User: The target is an antitoxin from Pantoea, possibly just one domain of it: MRYPVDVIPSSCGFIIFCRDIPEAQGHGETSECALQNCRETLIAVLDDRFTAREAIPLPGEVDGHFIDVPLSIAAKVLLLNEVVEQGVSNSELAKRIGLPRQEITRILNLNHTTKIDTIQKAMSALGKTLMLRVC

The starting binder is this nanobody: QVQLQESGGGLEQPGGSLRLSCATSGVISSINAMGWYRQAPGKQRELVATFISDGSTYYADFVEGRFTISRDNAKNTVYLQMNGLRPEDTAVYYCHAYLKLRGSSRLGSYWGQGTQVTVSS

A model of the two together, with the target as the first chain:
């Protein structure tokens, strides 16, 4: 999952903006530092969307610079978007999977590690299947 | 806990001026960036201006020199001076901040509730 970014010179170095998530930005004296800071702010923005139960825009086409989102985070993003699209509550999802509601809260939180099989079980309870490809 | 409180929105005539304010509350150790975003009905939220901790500023192209972002470090407050207002500037304006709370090593992303700006046609 790759989010395209724009690299913009500034008076004190570089500013980087994520095209699909405009509040995700980073700055630094070098473009590499700015890119690293933009990755950190992107994760903070994703955390906010999880807390708010808001859908996360999926990335558009990459035609230059990008931020690569870790697979563990990407899997949770796809789950959040499906939960939000279907309007399924934590209580309902917990019932479908056979887990406590507290566990659903952890699954939908980027600060907790979740096994991939648990994420797939949640997606299956929503009528969806996660698929992996090696390119 | 952090809260961002916007003020200064309202109704204005074309060519008029408004000054938006965003005050932060909470026990904050650092502020990496504060900025203004806007969302008109049926449109995506878009960046207006941002003030970065190193003193750099950035403005979206549509600002065309009409708006000025500034920060009062003593008050942890950011301002947007909006001059030459146009009907297309009509939107809800949101304050956004990247900051760390005291006692946290984690950068957080925070939004205000928004303030309505309406420019009559």
């Amino acid at each position: 999952m790759r989010y395209p970014v724009d690299v913009i010179p500034s008076s004190c170095g570089f500013i980087i903006f994520c095209r699909d998530i405009p509040e995700a930005q980073g700055h630094g004296e070098t473009s590499e530092c700015a890119l690293q800071n933009c990755r950190e702010t992107l994760i903070a923005v994703l955390d906010d969307r999880f807390t708010a139960r808001e859908a996360i825009p999926l990335p558009g086409e990459v035609d230059g610079h990008f931020i690569d989102v870790p697979l563990s985070i990407a899997a949770k993003v796809l789950l959040l978007n499906e939960v939000v699209e279907q309007g399924v509550s934590n209580s309902e999802l917990a019932k479908r999977i056979g887990l406590p509601r507290q566990e659903i809260t952890r699954i939908l939180n980027l600060n907790h590690t979740t096994k991939i099989d648990t994420i797939q079980k949640a997606m299956s309870a929503l009528g969806k299947t996660l698929m992996l490809r090696v390119c | 806990q952090v809260q961002l409180q916007e003020s200064g929105g309202g109704l204005e005539q074309p060519g008029g001026s408004l000054r938006l304010s965003c005050a932060t509350s909470g026990v904050i150790s650092s502020i990496n960036a504060m900025g203004w975003y806007r969302q008109a009905p049926g449109k995506q939220r878009e960046l207006v201006a941002t003030f970065i901790s190193d003193g750099s500023t950035y403005y979206a192209d549509f600002v065309e020199g009409r708006f000025t972002i500034s920060r009062d470090n003593a008050k942890n407050t950011v301002y947007l001076q909006m001059n030459g207002l146009r009907p297309e500037d009509t939107a809800v304006y949101y304050c956004h901040a990247y900051l760390k709370l005291r006692g946290s090593s984690r950068l957080g992303s925070y939004w205000g509730q928004g303030t309505q700006v309406t420019v009559s046609s």

How does it sit, numbering each chain sequentially?

Expert: Every structure and outcome here is computed, and none is measured. The binder's CDR2 lies against the target's strands, with T50, I52 and Y58 covering I8, I15, F17, Q25 and H27. CDR3 meets a helical stretch from target T41 to D47, while framework Y37 and W111 rest against the loop carrying target E23. Each round is compared with the parent, the best design so far.

User: Tell me if Y58F+S109M compromises binding in the predictions.

Expert: Yes, severely. In the parent, Y58 lies against target I8 and F17, and S109 against A44 and V45. Phenylalanine drops a hydroxyl and methionine adds length beside the helix. The variant has no reliable pose, and either replacement could be responsible.

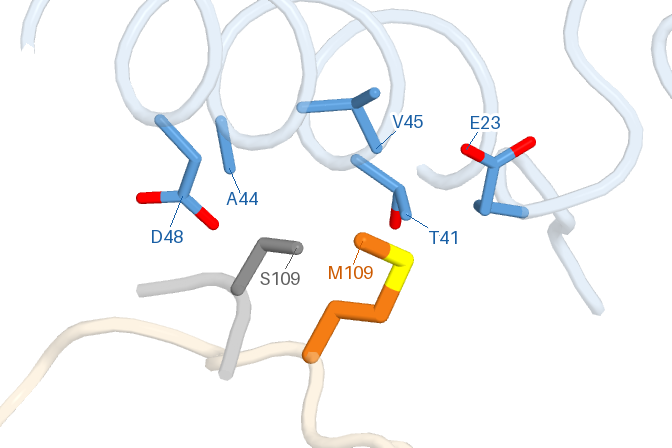
S109M near target E23, A44, V45 and D48, with the old side chain gray, the new one orange and target residues blue, as in all close-ups. Throughout, dashed lines are the polar contacts of just the one model drawn; a bond that most other predictions lack is treated as absent in the text.

User: What's the verdict on I52L+L107M?

Expert: Unfavourable, with much weaker predicted binding. The parent's I52 touches target I15 and H27, and L107 touches T41. Both replacements stay hydrophobic, so shape may matter, but the variant cannot be placed with confidence.

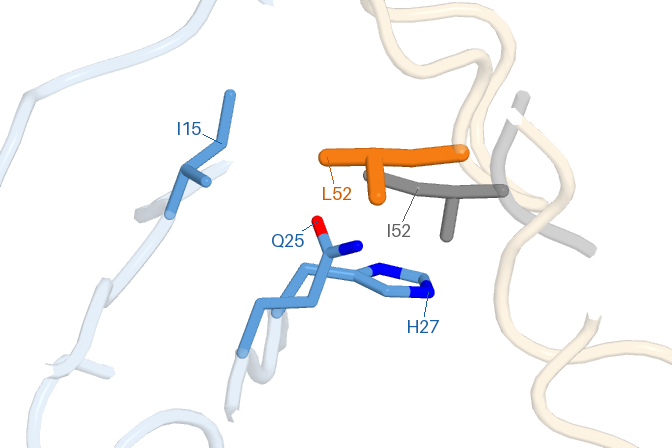
I52L beside target I15, Q25 and H27.

User: What verdict would you give D54G+Y58G?

Expert: Unfavourable; predicted binding goes down. Glycines remove the side chains that meet target C12 (from D54) and I8 and F17 (from Y58). Lost packing and a looser CDR2 are plausible causes, though the pose is uncertain.

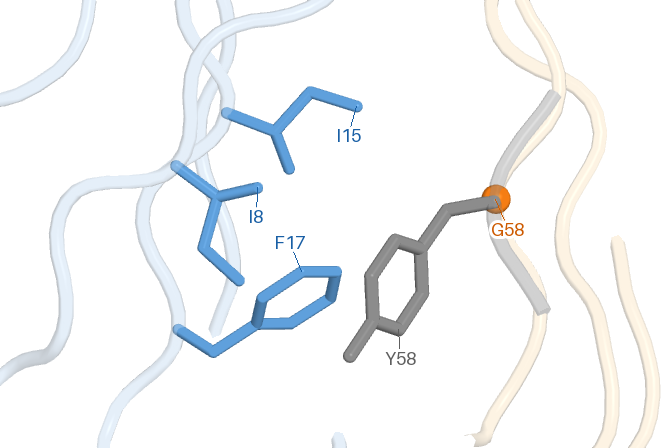
Y58G overlaid on the parent's pose, near target I8, I15 and F17.

User: Relative to the parent, is S56Q+G108N predicted to bind more tightly or more loosely?

Expert: Far more loosely. The parent's S56 only grazes target S10, S11 and C12, and G108 grazes A44. Larger side chains might crowd these spots, but no dependable pose emerges to show it.

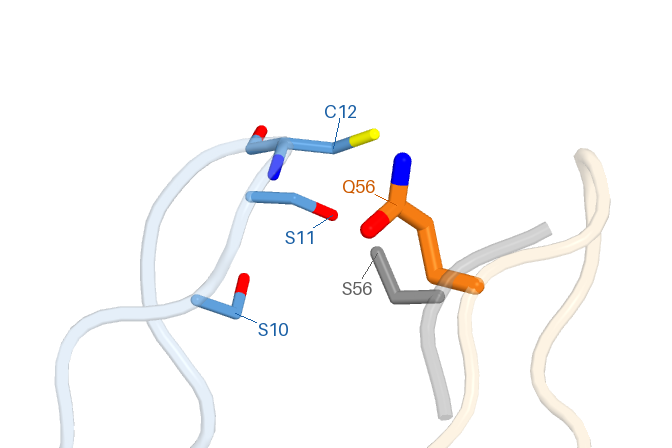
S56Q overlaid on the parent's pose, near target S10, S11 and C12.

User: Describe how Y98R+G108F binds compared with the parent.

Expert: It is predicted to bind about as well. Y98 hydrogen-bonds to the target backbone at E23, A24 and Q25, and lies against E23, Q25, T41 and V45. R98 keeps only T41, adding a hydrogen bond there. F108 finds no lasting partner, and binder L107 and S109 lose their helix contacts. These losses don't explain the level result, and the parent stays.

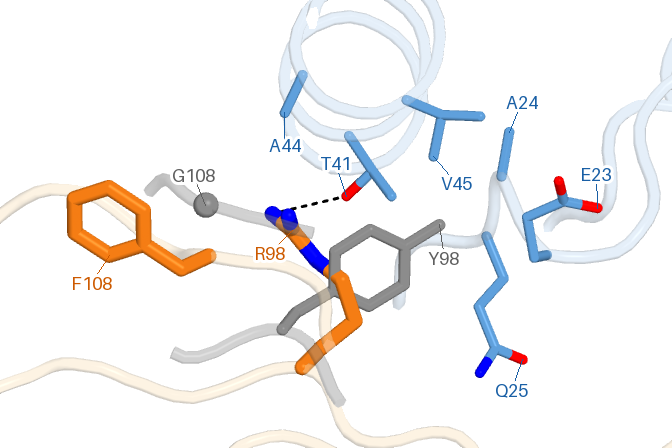
Y98R+G108F with target E23, Q25, T41 and A44.

User: Does H96N+G108W strengthen or weaken the modelled complex?

Expert: It weakens it greatly, leaving no trustworthy pose. Asparagine may fall short of target E23, which H96 touches, and tryptophan puts bulk beside A44. Bulk alone is a doubtful explanation, since the previous variant accommodates phenylalanine at 108.

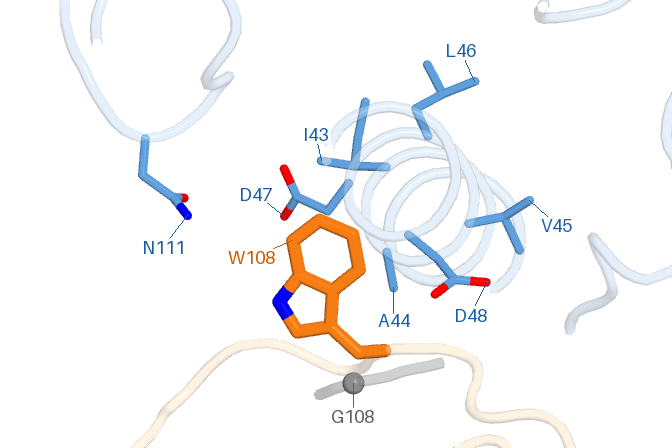
G108W overlaid on the parent's pose, near target A44, D47 and D48.

User: Tell me if R106S+L107V compromises predicted binding.

Expert: Yes, heavily. R106 forms a salt bridge with target D47 and a hydrogen bond with target N111, while L107 leans on T41. Serine lacks arginine's charge and reach, and valine is shorter than leucine. Either could matter, and the variant's placement is unresolved.

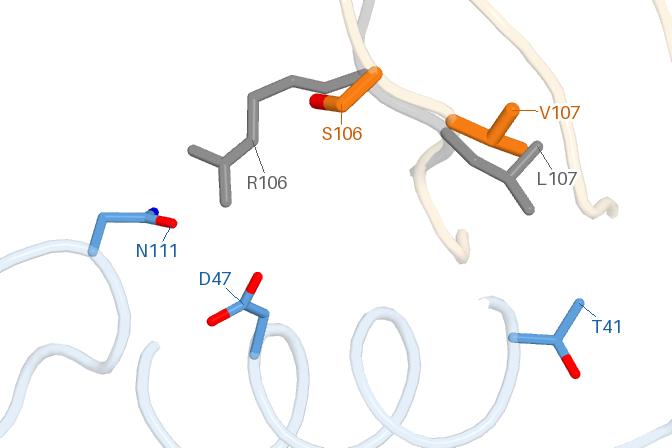
R106S+L107V overlaid on the parent's pose, with target T41, D47 and N111.

User: What's the verdict on Y98L+G108P?

Expert: Favourable: predicted binding improves, and this becomes the parent. L98 gives up tyrosine's backbone hydrogen bonds but still touches target Q25 and T41, while P108 makes no stable contact. The binder also loses T50's bond to Q25, L107's contact with T41 and S109's with A44. Leucine may simply fit better, but the contacts don't account for the gain.

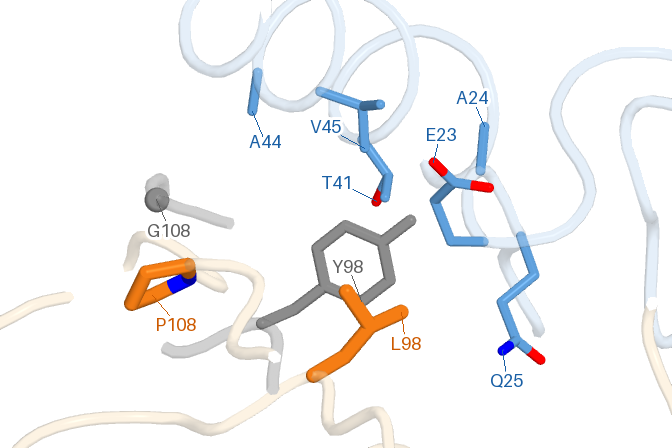
Y98L+G108P with target E23, Q25, T41 and A44.

User: What verdict would you give I52V+R102A?

Expert: Favourable; predicted binding goes up, and both carry forward. V52 keeps isoleucine's contacts with target I15 and H27, and neither residue at 102 holds the target. Binder Y37 and T50 gain hydrogen bonds to Q25, and N32 to the backbone of H27, while H96 slips from E23. The smaller valine may let the surfaces settle together, though R102A could also contribute.

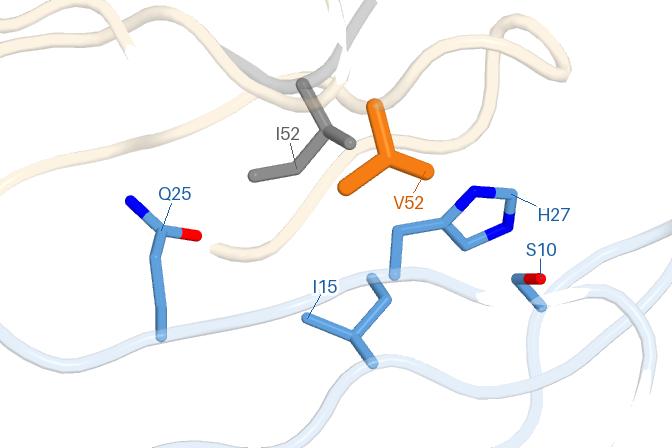
I52V near target I15, Q25 and H27.

User: Is T50W+Y58F predicted to be tighter or looser than this parent?

Expert: Much looser, with no convincing pose. T50 touches target F17 and hydrogen-bonds to Q25, a role tryptophan is probably too large to fill. Y58F also removes the hydroxyl from the ring beside I8 and F17, so the blame can't be divided.

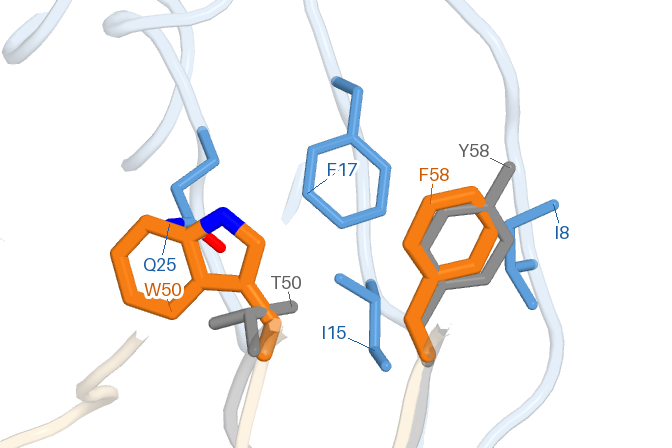
T50W+Y58F overlaid on the parent's pose, with target I8, F17 and Q25.

User: Describe how Y58L+L98Y compares with the parent.

Expert: It is expected to bind far more weakly. Leucine replaces the aromatic ring against target I8 and F17, and tyrosine returns beside Q25 and T41. The starting design docks with Y98 and this variant has no clear pose, which casts suspicion on Y58L without isolating it.

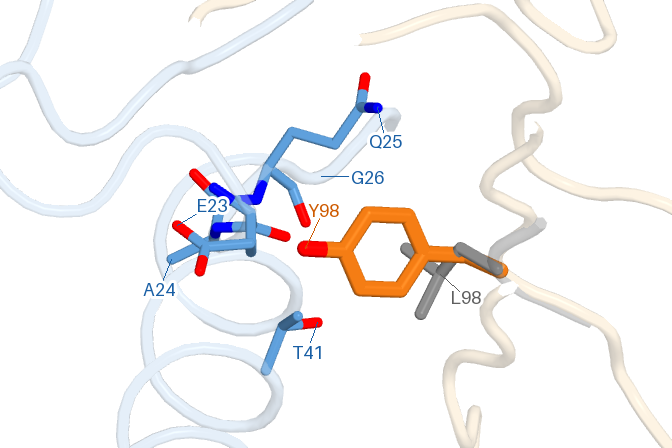
L98Y overlaid on the parent's pose, near target E23, Q25 and T41.

User: Does S56I+H96Q strengthen or weaken the predicted complex?

Expert: It weakens it sharply, and the pose is uncertain. In this parent, S56 touches target S10 and hydrogen-bonds to the side chain and backbone of S11, while H96 just brushes E23 and Q25. Isoleucine's side chain cannot make those bonds, though H96Q may also do harm.

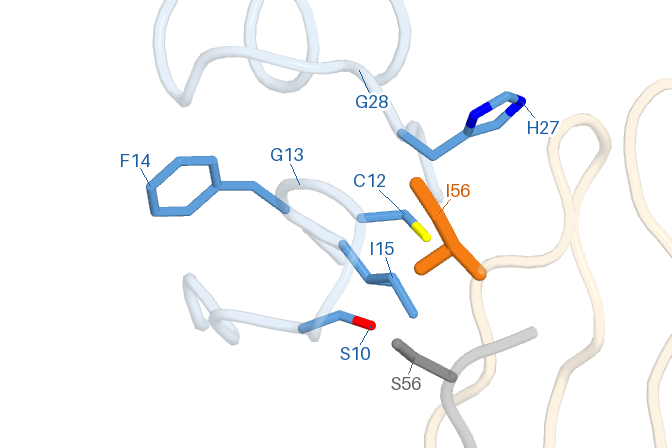
S56I near target S10, C12 and I15.

User: Tell me if Y58H compromises predicted binding.

Expert: Yes, badly, and this lone replacement leaves no reliable pose. Histidine is smaller and more polar, and presumably covers the hydrophobic target I8 and F17 poorly. Variants with phenylalanine, leucine or glycine here also lose, albeit alongside other replacements, suggesting that the site prefers the whole tyrosine.

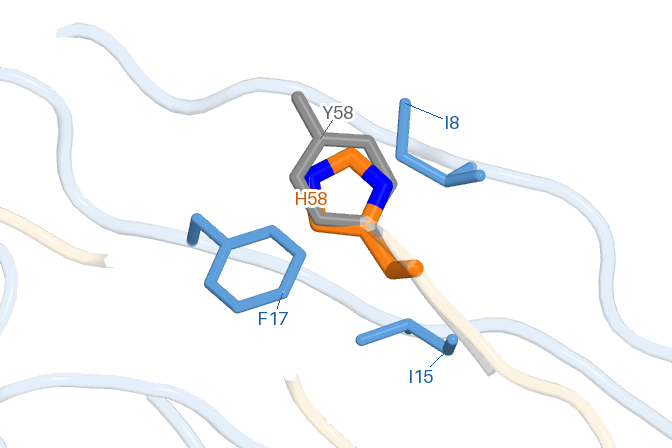
Y58H overlaid on the parent's pose, near target I8, I15 and F17.

User: What's the verdict on P108G?

Expert: Favourable: predicted binding improves greatly, giving a new parent. Glycine only skims target A44, where proline has no lasting contact. Binder T50 gains packing against Q25, H96 regains E23 and S56 bonds to S10, while the hydrogen bonds from N32 to H27, Y37 to Q25 and D54 to S10 disappear. Proline probably constrains CDR3 awkwardly. That hints that Y98L drives the earlier gain, although the background differs.

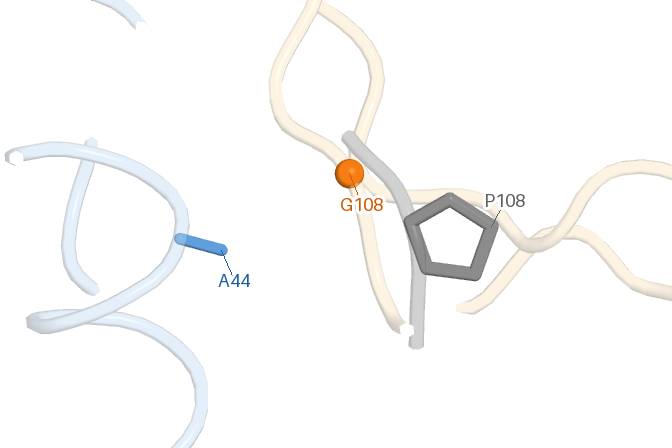
P108G beside target A44.

User: What verdict would you give S109R?

Expert: Unfavourable; predicted binding falls steeply. Serine touches target V45, whereas arginine touches A44 and forms a salt bridge with D48. Across the interface, D54 gains bonds to S10 and C12, but T50 loses Q25, and S56 trades its bond to S10 for simple contact. The long side chain seems to shift the binder, costing more than the salt bridge repays.

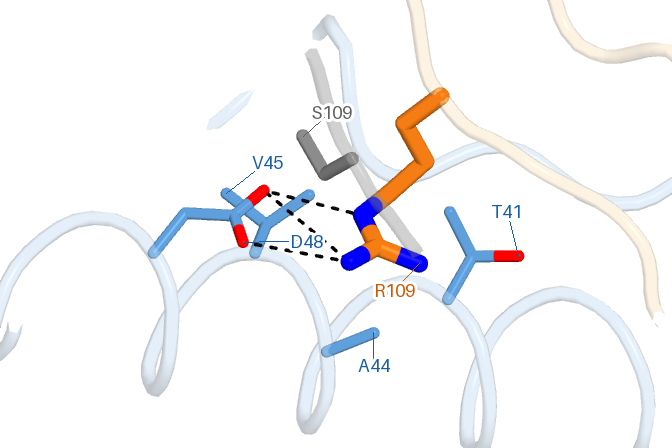
S109R near target A44, V45 and D48.

User: Which design comes out best?

Expert: The one carrying I52V+Y98L+R102A, with glycine back at 108. It has a confidently modelled interface and is predicted to bind far better than the start.

Its sequence is: QVQLQESGGGLEQPGGSLRLSCATSGVISSINAMGWYRQAPGKQRELVATFVSDGSTYYADFVEGRFTISRDNAKNTVYLQMNGLRPEDTAVYYCHALLKLAGSSRLGSYWGQGTQVTVSS

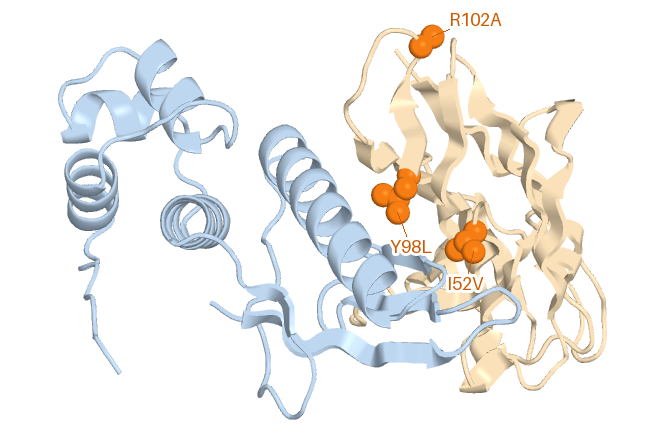
The final complex, with the target pale blue, the binder pale orange and side chains that differ from the start as orange spheres.

User: So what does this target want from a binder?

Expert: On the target's strands, the predictions favor binder Y58 over I8 and F17, a compact hydrophobic residue such as V52 against I15 and H27, and a small hydrogen-bonding T50 at Q25. Binder S56 supplies a small polar partner for the S10 to C12 loop, and Y37, H96 and W111 surround target E23.

Toward the helix, they favor hydrophobic L98 between target Q25 and T41, L107 against E40 and T41, and a long, positive R106 reaching D47 and N111, with flexible G108 and small S109 alongside.

The clearest things to avoid, each tested alone, are histidine at 58, proline at 108 and arginine at 109. The other preferences rest on paired replacements or modelled contacts and are less certain. Overall, the predictions favor a close fit across the whole surface over any one added hydrogen bond or salt bridge.